A nanobody against a Litorimonas DUF952 domain-containing protein

The target is a DUF952 domain-containing protein from Litorimonas, possibly a single domain of it: MSEIKIAYKILTQAEWGEFIQEMEFEGTELDFEDGFIHMSAEDQVQETLHTHFTGGGTLVIVKLSLERPELDIKWEESRNGEKFPHAYSKLTMDDVLSYRKLLPDRNGRYVFEVN

The starting nanobody, numbered sequentially like the target, is: DVQLVESGGGLVQAGGSLRVSCAASGRFASRRDMGWFRQAPGKEREFVAAISSNGDETYYADSVKGRFTISRDSAKNTVYLQMNSLKPEDTAVYYCAAQGIRKYRSFGDERRYYYWGQGTQVTVSS

In silico complex, binder last:
Amino acid sequence: MSEIKIAYKILTQAEWGEFIQEMEFEGTELDFEDGFIHMSAEDQVQETLHTHFTGGGTLVIVKLSLERPELDIKWEESRNGEKFPHAYSKLTMDDVLSYRKLLPDRNGRYVFEVN
Amino acid sequence: DVQLVESGGGLVQAGGSLRVSCAASGRFASRRDMGWFRQAPGKEREFVAAISSNGDETYYADSVKGRFTISRDSAKNTVYLQMNSLKPEDTAVYYCAAQGIRKYRSFGDERRYYYWGQGTQVTVSS
């Protein structure tokens, strides 16, 4: 796990809008309650979408660099004993590598394709 | 955009009382653990008191226990420090501080607090 430098954050359009406007992001409401920003590795994004995001509107998938030391990244166990990247600091726009909108299908489900 | 504005500092006689206030604004303002720290001339900044975001837990430095009371008004996003039985050694600039996303285990750990006010002077004369 030690070499992974990329993670993804799944946001609503409103949350992404706030991130852009503030140029920094201290997490979603859930993240703040938990005390760290929940993120997903590339191969974890699809299950995160399936488990936690159904019936919603357009999402924004934000690709992030984990290289900045101030992020204070820890890989910690979550669902099924699998480790997920957690940021114990706020994100900045300098951490953002790219983003894309992801629309739900007619059943309210999302498909994330890794390129 | 988190802002903390202290008020209520001033000059008071030893044995007297004073209440300082900290108005918090910005994202998550009502959900942050809050603390008071102080710095006397020639000394390092030290922890005074802290209160959890929901108000259920309070913590105090040994030097102020029994004399100071921290409280909060969630409707106003304001934290108060009631200081009774004041002593000359309580003279300091008092800083309000607000929790960042990372929750260090100790409420007295300065690293728990990302956001700081400008400070308010409390002077206790003998």

All structures and binding effects described here are computed predictions, not experimental measurements.

The first candidate mutates the nanobody at Arg102Phe/Tyr114Leu/Tyr115His, and predicted binding is greatly reduced. In the starting design these CDR3 residues make a salt bridge to target Asp72 and hydrogen bonds to the target's Tyr88 backbone and Glu26, respectively. The candidate has no reliable modelled placement, so the losses cannot be weighed separately. The starting sequence remains the working design, from which each candidate is made.

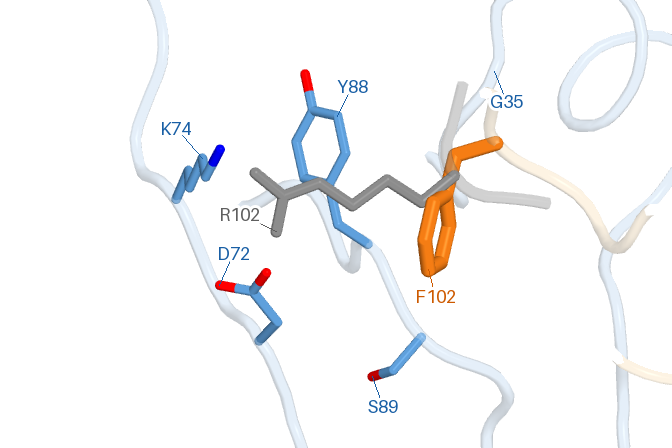
Arg102Phe near target Asp72, Lys74 and Tyr88, with the old side chain gray, the new one orange and target residues blue. In every panel, a dashed line is a polar contact in that particular model; the text follows the consensus of the predictions, so the two can differ.

With Phe28Arg/Gln99Arg, predicted binding is sharply reduced. Phe28 in CDR1 rests against target Glu29 and Phe32, while Gln99 in CDR3 only grazes the surface. Arginines might seem suited to this acidic region, but no convincing complex emerges, and the contacts do not say why.

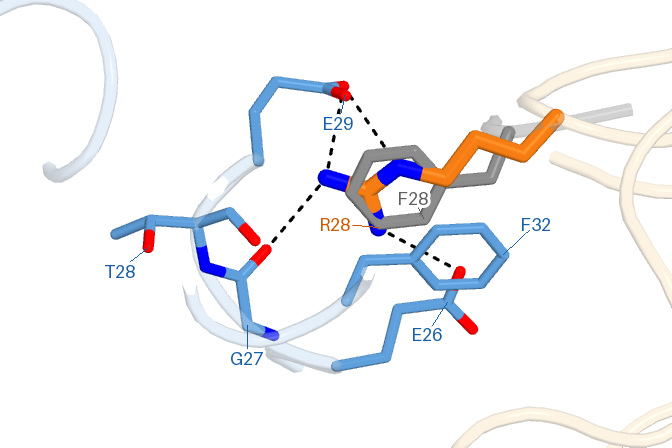
Phe28Arg beside target Glu26, Glu29 and Phe32.

Phe28Gly/Arg31Leu/Ile101Asn greatly reduces predicted binding, leaving the docking uncertain. The mutations remove an aromatic ring, a salt bridge to target Glu29 and a hydrophobic side chain nestled among target residues including Phe32, Gly35 and Phe36. Any of these losses could matter.

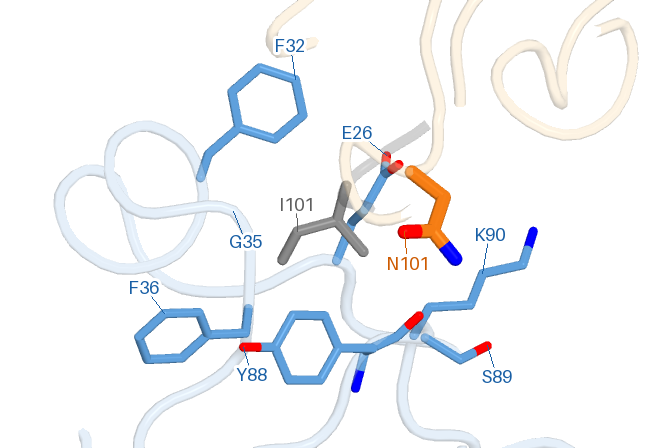
Ile101Asn, overlaid on the earlier pose, near target Phe32, Gly35 and Phe36.

For Ile101Phe/Arg102Phe/Tyr114Asn, predicted binding is much reduced. Position 101 stays hydrophobic but grows bulkier, and position 102 loses the charge that pairs with target Asp72. Without a trustworthy structure, crowding and lost attraction both remain possible causes.

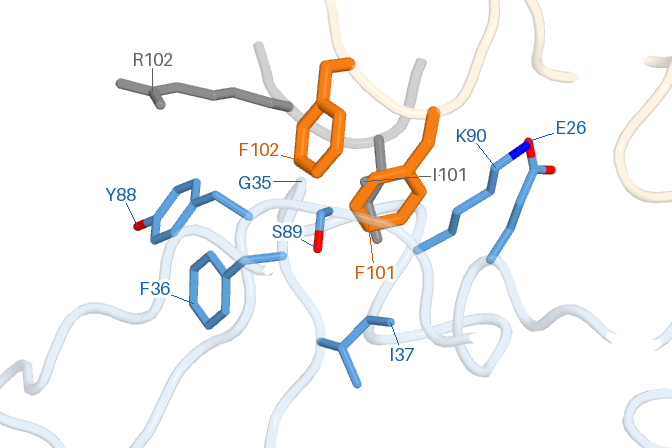
Ile101Phe/Arg102Phe near target Phe36, Ile37 and Tyr88.

Phe28Arg/Phe107Leu/Tyr114His leaves predicted binding essentially unchanged. Arg28 still leans on target Phe32, and adds a salt bridge to Glu29 and hydrogen bonds to the backbone of Glu26, Gly27 and Thr28. However, the binder's Arg27 loses its bond to target Gly27, and His114 merely touches target Ser89 where tyrosine bonded to the Tyr88 backbone. Position 107 makes no lasting contact either way. Gains and losses may cancel, and the mutations are not kept.

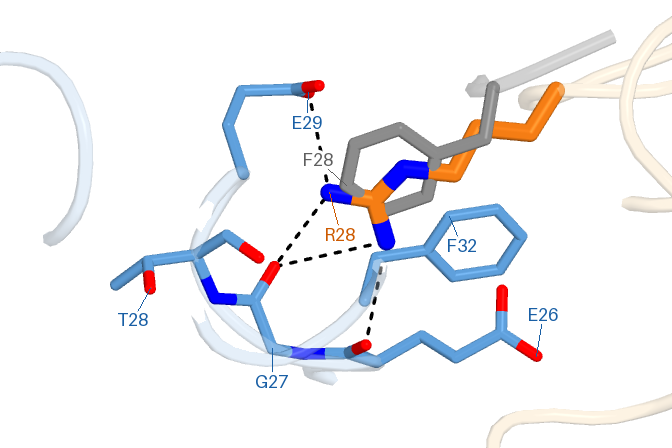
Phe28Arg alongside the target stretch Glu26 to Glu29, and Phe32.

Tyr115Asp alone greatly reduces predicted binding, and no dependable binding mode is found. The CDR3 tyrosine both lies against target Glu26 and hydrogen-bonds to it. Aspartate gives up the ring and would bring a negative charge toward that glutamate, which probably repels it.

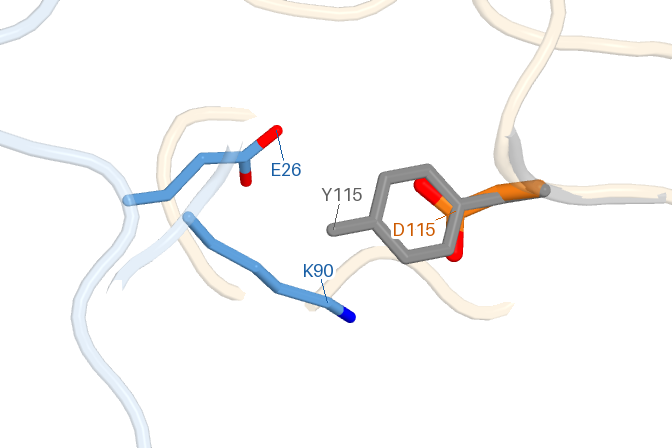
Tyr115Asp, overlaid on the earlier pose, near target Glu26 and Lys90.

With Gln99Arg/Tyr104Asp/Tyr114Gly, predicted binding is improved, and this becomes the working design. None of the new CDR3 residues touches the target consistently. The bond from position 114 to the target's Tyr88 backbone disappears, as does the contact of Ile101 with target Ile37. The contacts therefore do not explain the gain, though they show that Tyr114 is dispensable in this setting.

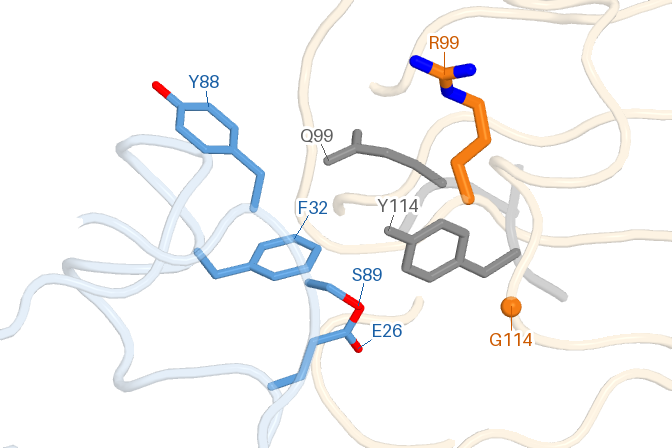
Tyr114Gly and Gln99Arg with target Glu26, Phe32, Tyr88 and Ser89.

Predicted binding is greatly reduced by Ile101Trp/Lys103Asn, and the complex is poorly defined. Tryptophan may be too large for the space Ile101 fills. Asparagine, shorter and neutral, may not reproduce the hydrogen bonds from Lys103 to the backbone of target Phe32 and Glu33.

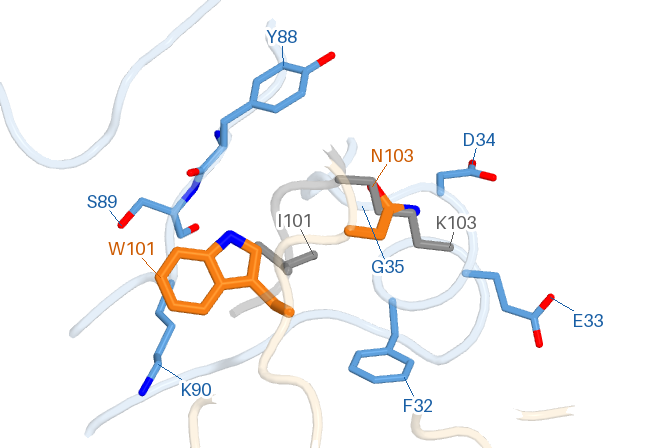
Ile101Trp/Lys103Asn near target Phe32, Glu33 and Gly35.

Arg102Gln reduces predicted binding. Glutamine preserves the packing against target Tyr88 but cannot form the salt bridge to Asp72. As this is the only mutation, it suggests that the bridge is worth more than the cost of holding a positive charge near target Lys74.

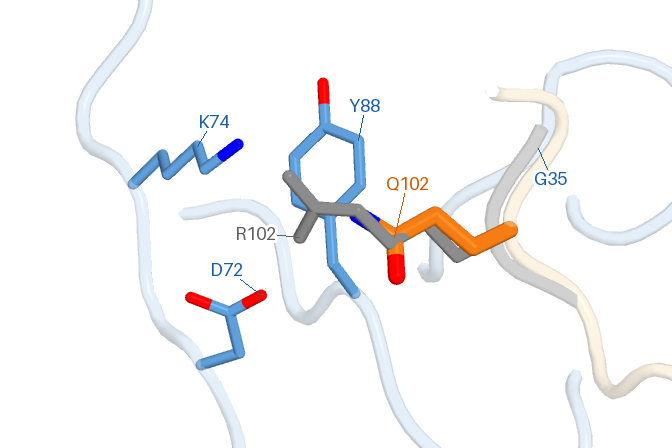
Arg102Gln with target Asp72, Lys74 and Tyr88.

With Phe28Arg/Phe107Tyr, predicted binding is improved. Arg28 again keeps the contact with target Phe32 while pairing with Glu29 and bonding to the backbone from Glu26 to Thr28, a good use of its several hydrogen-bond donors. Tyr107 stays off the interface. Elsewhere Tyr115 gains a bond to target Glu24, while Arg27 releases target Gly27 and Arg32 leaves target Phe32. Arg28 is the likelier contributor, though it is not tested alone. Both mutations enter the working design, which now holds the arginines at 28 and 99 that fared badly in the starting sequence, so their effect evidently depends on context.

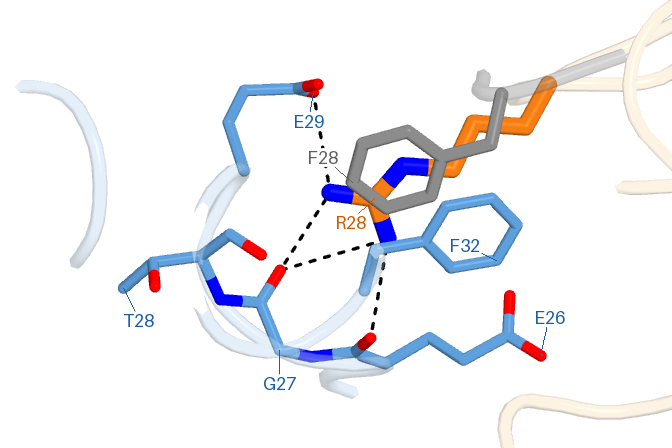
Phe28Arg next to target Glu26, Gly27, Thr28, Glu29 and Phe32.

Arg28His/Gly100Glu/Tyr115Ile strongly reduces predicted binding and yields no credible arrangement of the two proteins. Histidine lacks the reach and steady charge of Arg28, and isoleucine cannot replace the bonds from Tyr115 to target Glu24 and Glu26. Glu100 would also add an acid where the CDR3 glycine brushes target Glu26.

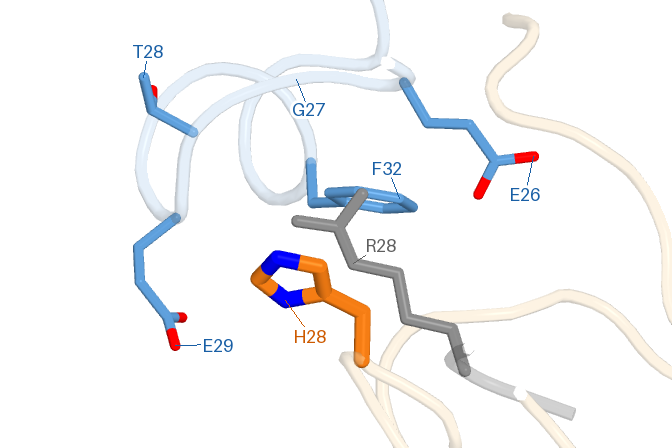
Arg28His near target Glu26, Glu29 and Phe32.

For Arg27Met/Arg31Lys/Arg102Glu, predicted binding is greatly reduced, with no secure placement. The three arginines form salt bridges with target Glu18, Glu29 and Asp72, respectively. Lysine retains the charge, methionine removes it and glutamate reverses it. Repulsion from target Asp72 is a plausible part of the loss.

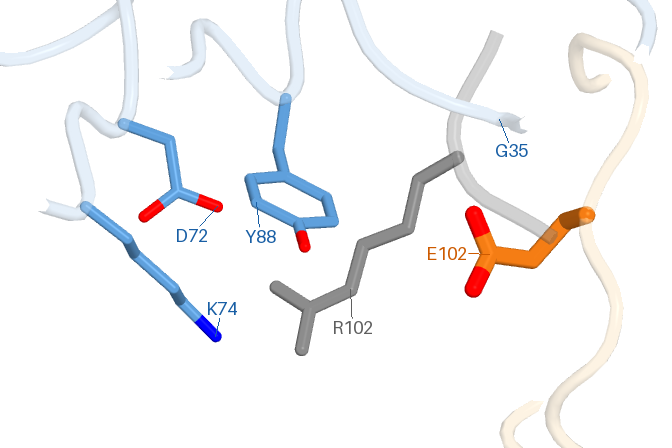
Arg102Glu, overlaid on the earlier pose, near target Asp72 and Lys74.

Ser106Pro improves predicted binding and is carried into the working design. Neither residue holds a contact with the target, yet others change. Arg28 gains a salt bridge to target Glu26, Arg32 returns to target Phe32, and Arg99 bonds to that phenylalanine's backbone. The bonds from the Ile101 backbone to target Glu26 and from Tyr115 to target Glu24 are lost. Proline restricts backbone rotation, so it may act by steadying CDR3 in a useful shape.

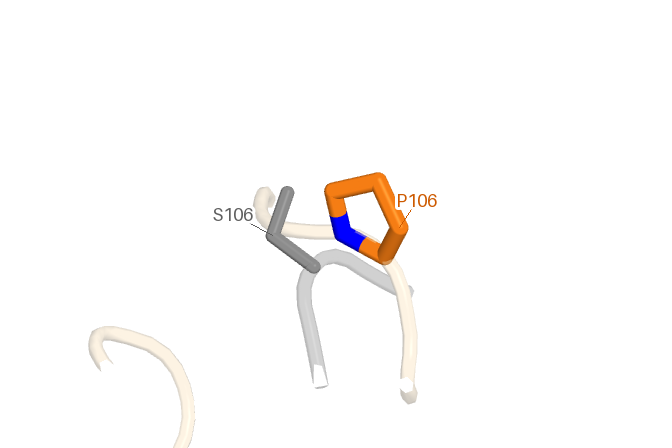
Ser106Pro, with no target residue close enough to be drawn.

Arg32Lys/Arg99Phe/Arg102Phe leaves predicted binding much reduced and the binding mode unresolved. Lysine might preserve the salt bridge from position 32 to target Glu26. The phenylalanine rings, however, can supply neither a hydrogen bond to the target's Phe32 backbone nor a charge for Asp72.

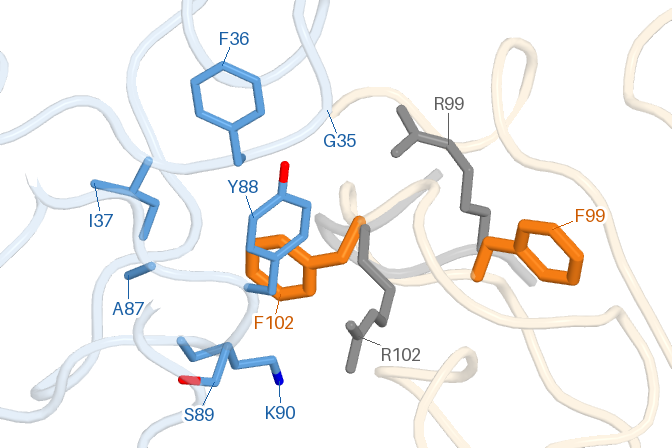
Arg102Phe and Arg99Phe near target Gly35, Phe36 and Tyr88.

With Ile101Arg/Arg102Trp, predicted binding is reduced. The nanobody shifts, and Trp102 spreads over target Phe36, Ile37 and Tyr88 to Lys90, partly replacing the packing of Ile101. Arg101 bonds to the target's Glu26 backbone and touches Phe32. The bridge to target Asp72 is gone, Arg28 loses its hold on target Glu26 and Gly27, and Asp104 approaches the like-charged target Asp72. The aromatic packing apparently does not repay these costs.

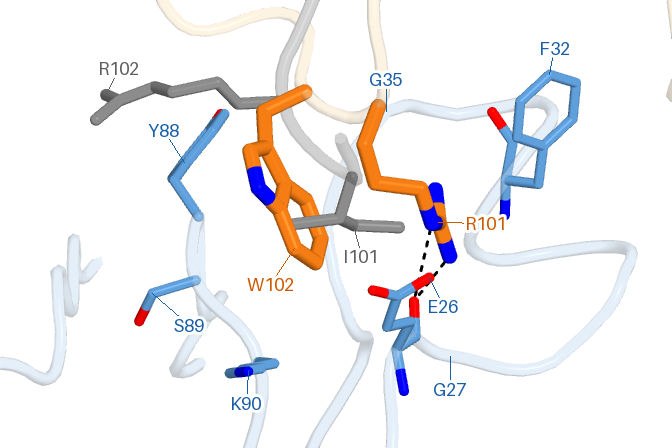
Ile101Arg/Arg102Trp with target Glu26, Phe32 and Tyr88.

Arg28Tyr/Arg99Asp/Ile101Gly greatly reduces predicted binding. Tyr28 keeps only the packing on target Phe32, Asp99 loses the bond to that residue's backbone, and Gly101 scarcely reaches target Gly35 and Phe36. A new bond from Arg102 to the target's Tyr88 backbone seems small compensation for so much lost charge and packing.

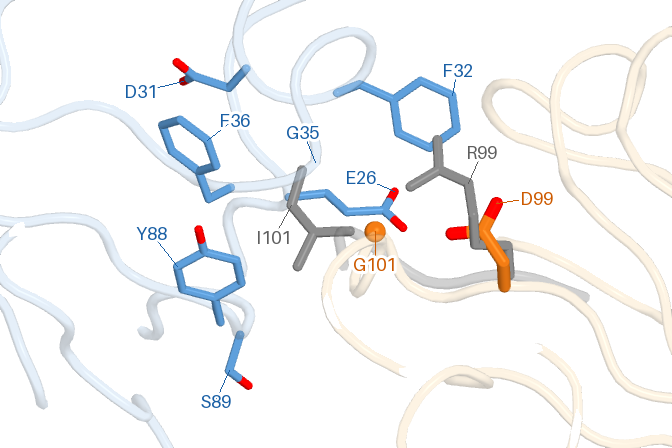
Ile101Gly and Arg99Asp near target Phe32, Gly35 and Phe36.

Predicted binding is also greatly reduced with Arg28Lys/Arg99Val. Lys28 retains the bridge to target Glu29 and the contact with Phe32, but loses the backbone hydrogen bonds and the bridge to Glu26. Val99 no longer engages target Phe32. Positive charge alone may be insufficient at position 28, although the valine could account for the decline too.

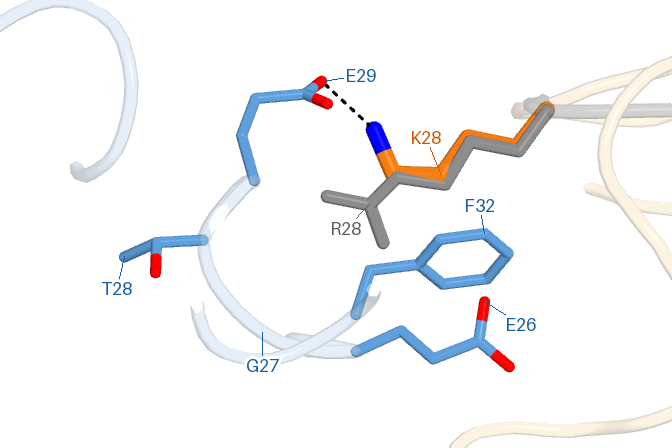
Arg28Lys beside target Glu26, Gly27, Thr28 and Glu29.

Arg102Tyr/Arg105Lys sharply reduces predicted binding. Tyr102 packs broadly and bonds to the backbone of target Glu26, Ser89 and Lys90, but gives up the bridge to Asp72. Whereas Arg105 skimmed target Asp72, Lys105 lies near target Lys74, and Asp104 now sits near target Asp72, making two like-charge pairs. Arg32 and Arg99 also lose interactions with target Phe32. As with tryptophan at 102, broader contact seems a poor exchange for matched charges.

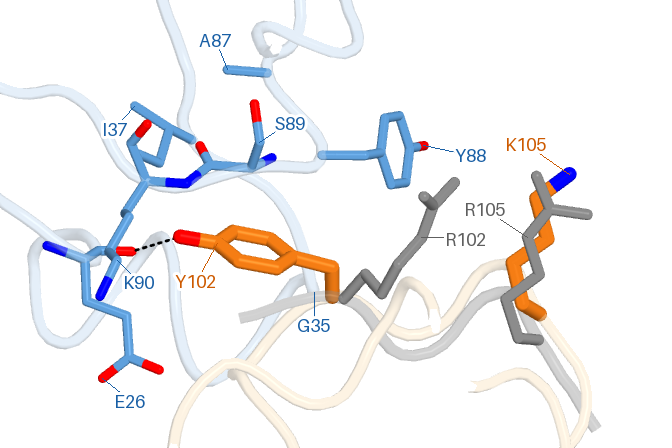
Arg102Tyr/Arg105Lys near target Ile37, Tyr88, Ser89 and Lys90.

The best design carries Phe28Arg/Gln99Arg/Tyr104Asp/Ser106Pro/Phe107Tyr/Tyr114Gly. Its predicted binding is greatly improved over the start, and its interface is modelled with confidence. Its sequence is: DVQLVESGGGLVQAGGSLRVSCAASGRRASRRDMGWFRQAPGKEREFVAAISSNGDETYYADSVKGRFTISRDSAKNTVYLQMNSLKPEDTAVYYCAARGIRKDRPYGDERRYGYWGQGTQVTVSS

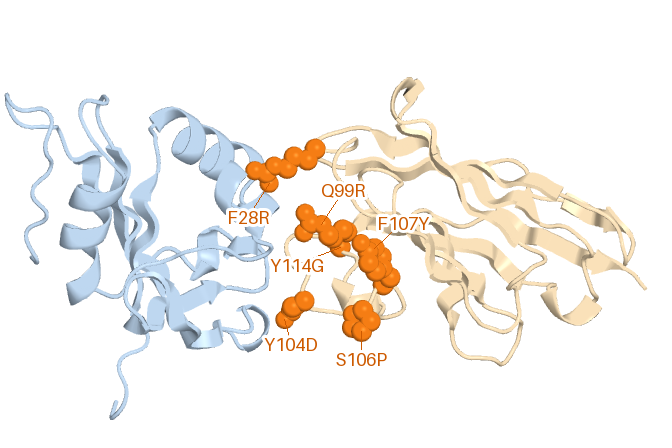
The whole final complex, with the target pale blue, the nanobody pale orange and side chains that differ from the start as orange spheres.

The predictions favor a binder that meets the target's acidic residues with arginines. In CDR1, Arg27, Arg28, Arg31 and Arg32 together engage target Glu26 and Glu29, and the last three also lie against target Phe32. Arg28 adds backbone hydrogen bonds that the modelled lysine and tyrosine do not make.

In CDR3, the models favor a medium-sized hydrophobic residue, isoleucine, at 101 against target Phe32, Gly35 and Phe36, although its replacements all come with other mutations. Arg99 and Lys103 donate hydrogen bonds to the target backbone at Phe32 and Glu33. Arg102 pairs with target Asp72, Asp104 pairs with target Lys74 in the final model, and Tyr115 provides a ring and a hydrogen bond for target Glu26. Proline at 106 appears to help indirectly.

The predictions argue against bringing acids toward target Glu26, removing the positive charge at 102 even for wider aromatic packing, and making position 101 much larger, smaller or more polar.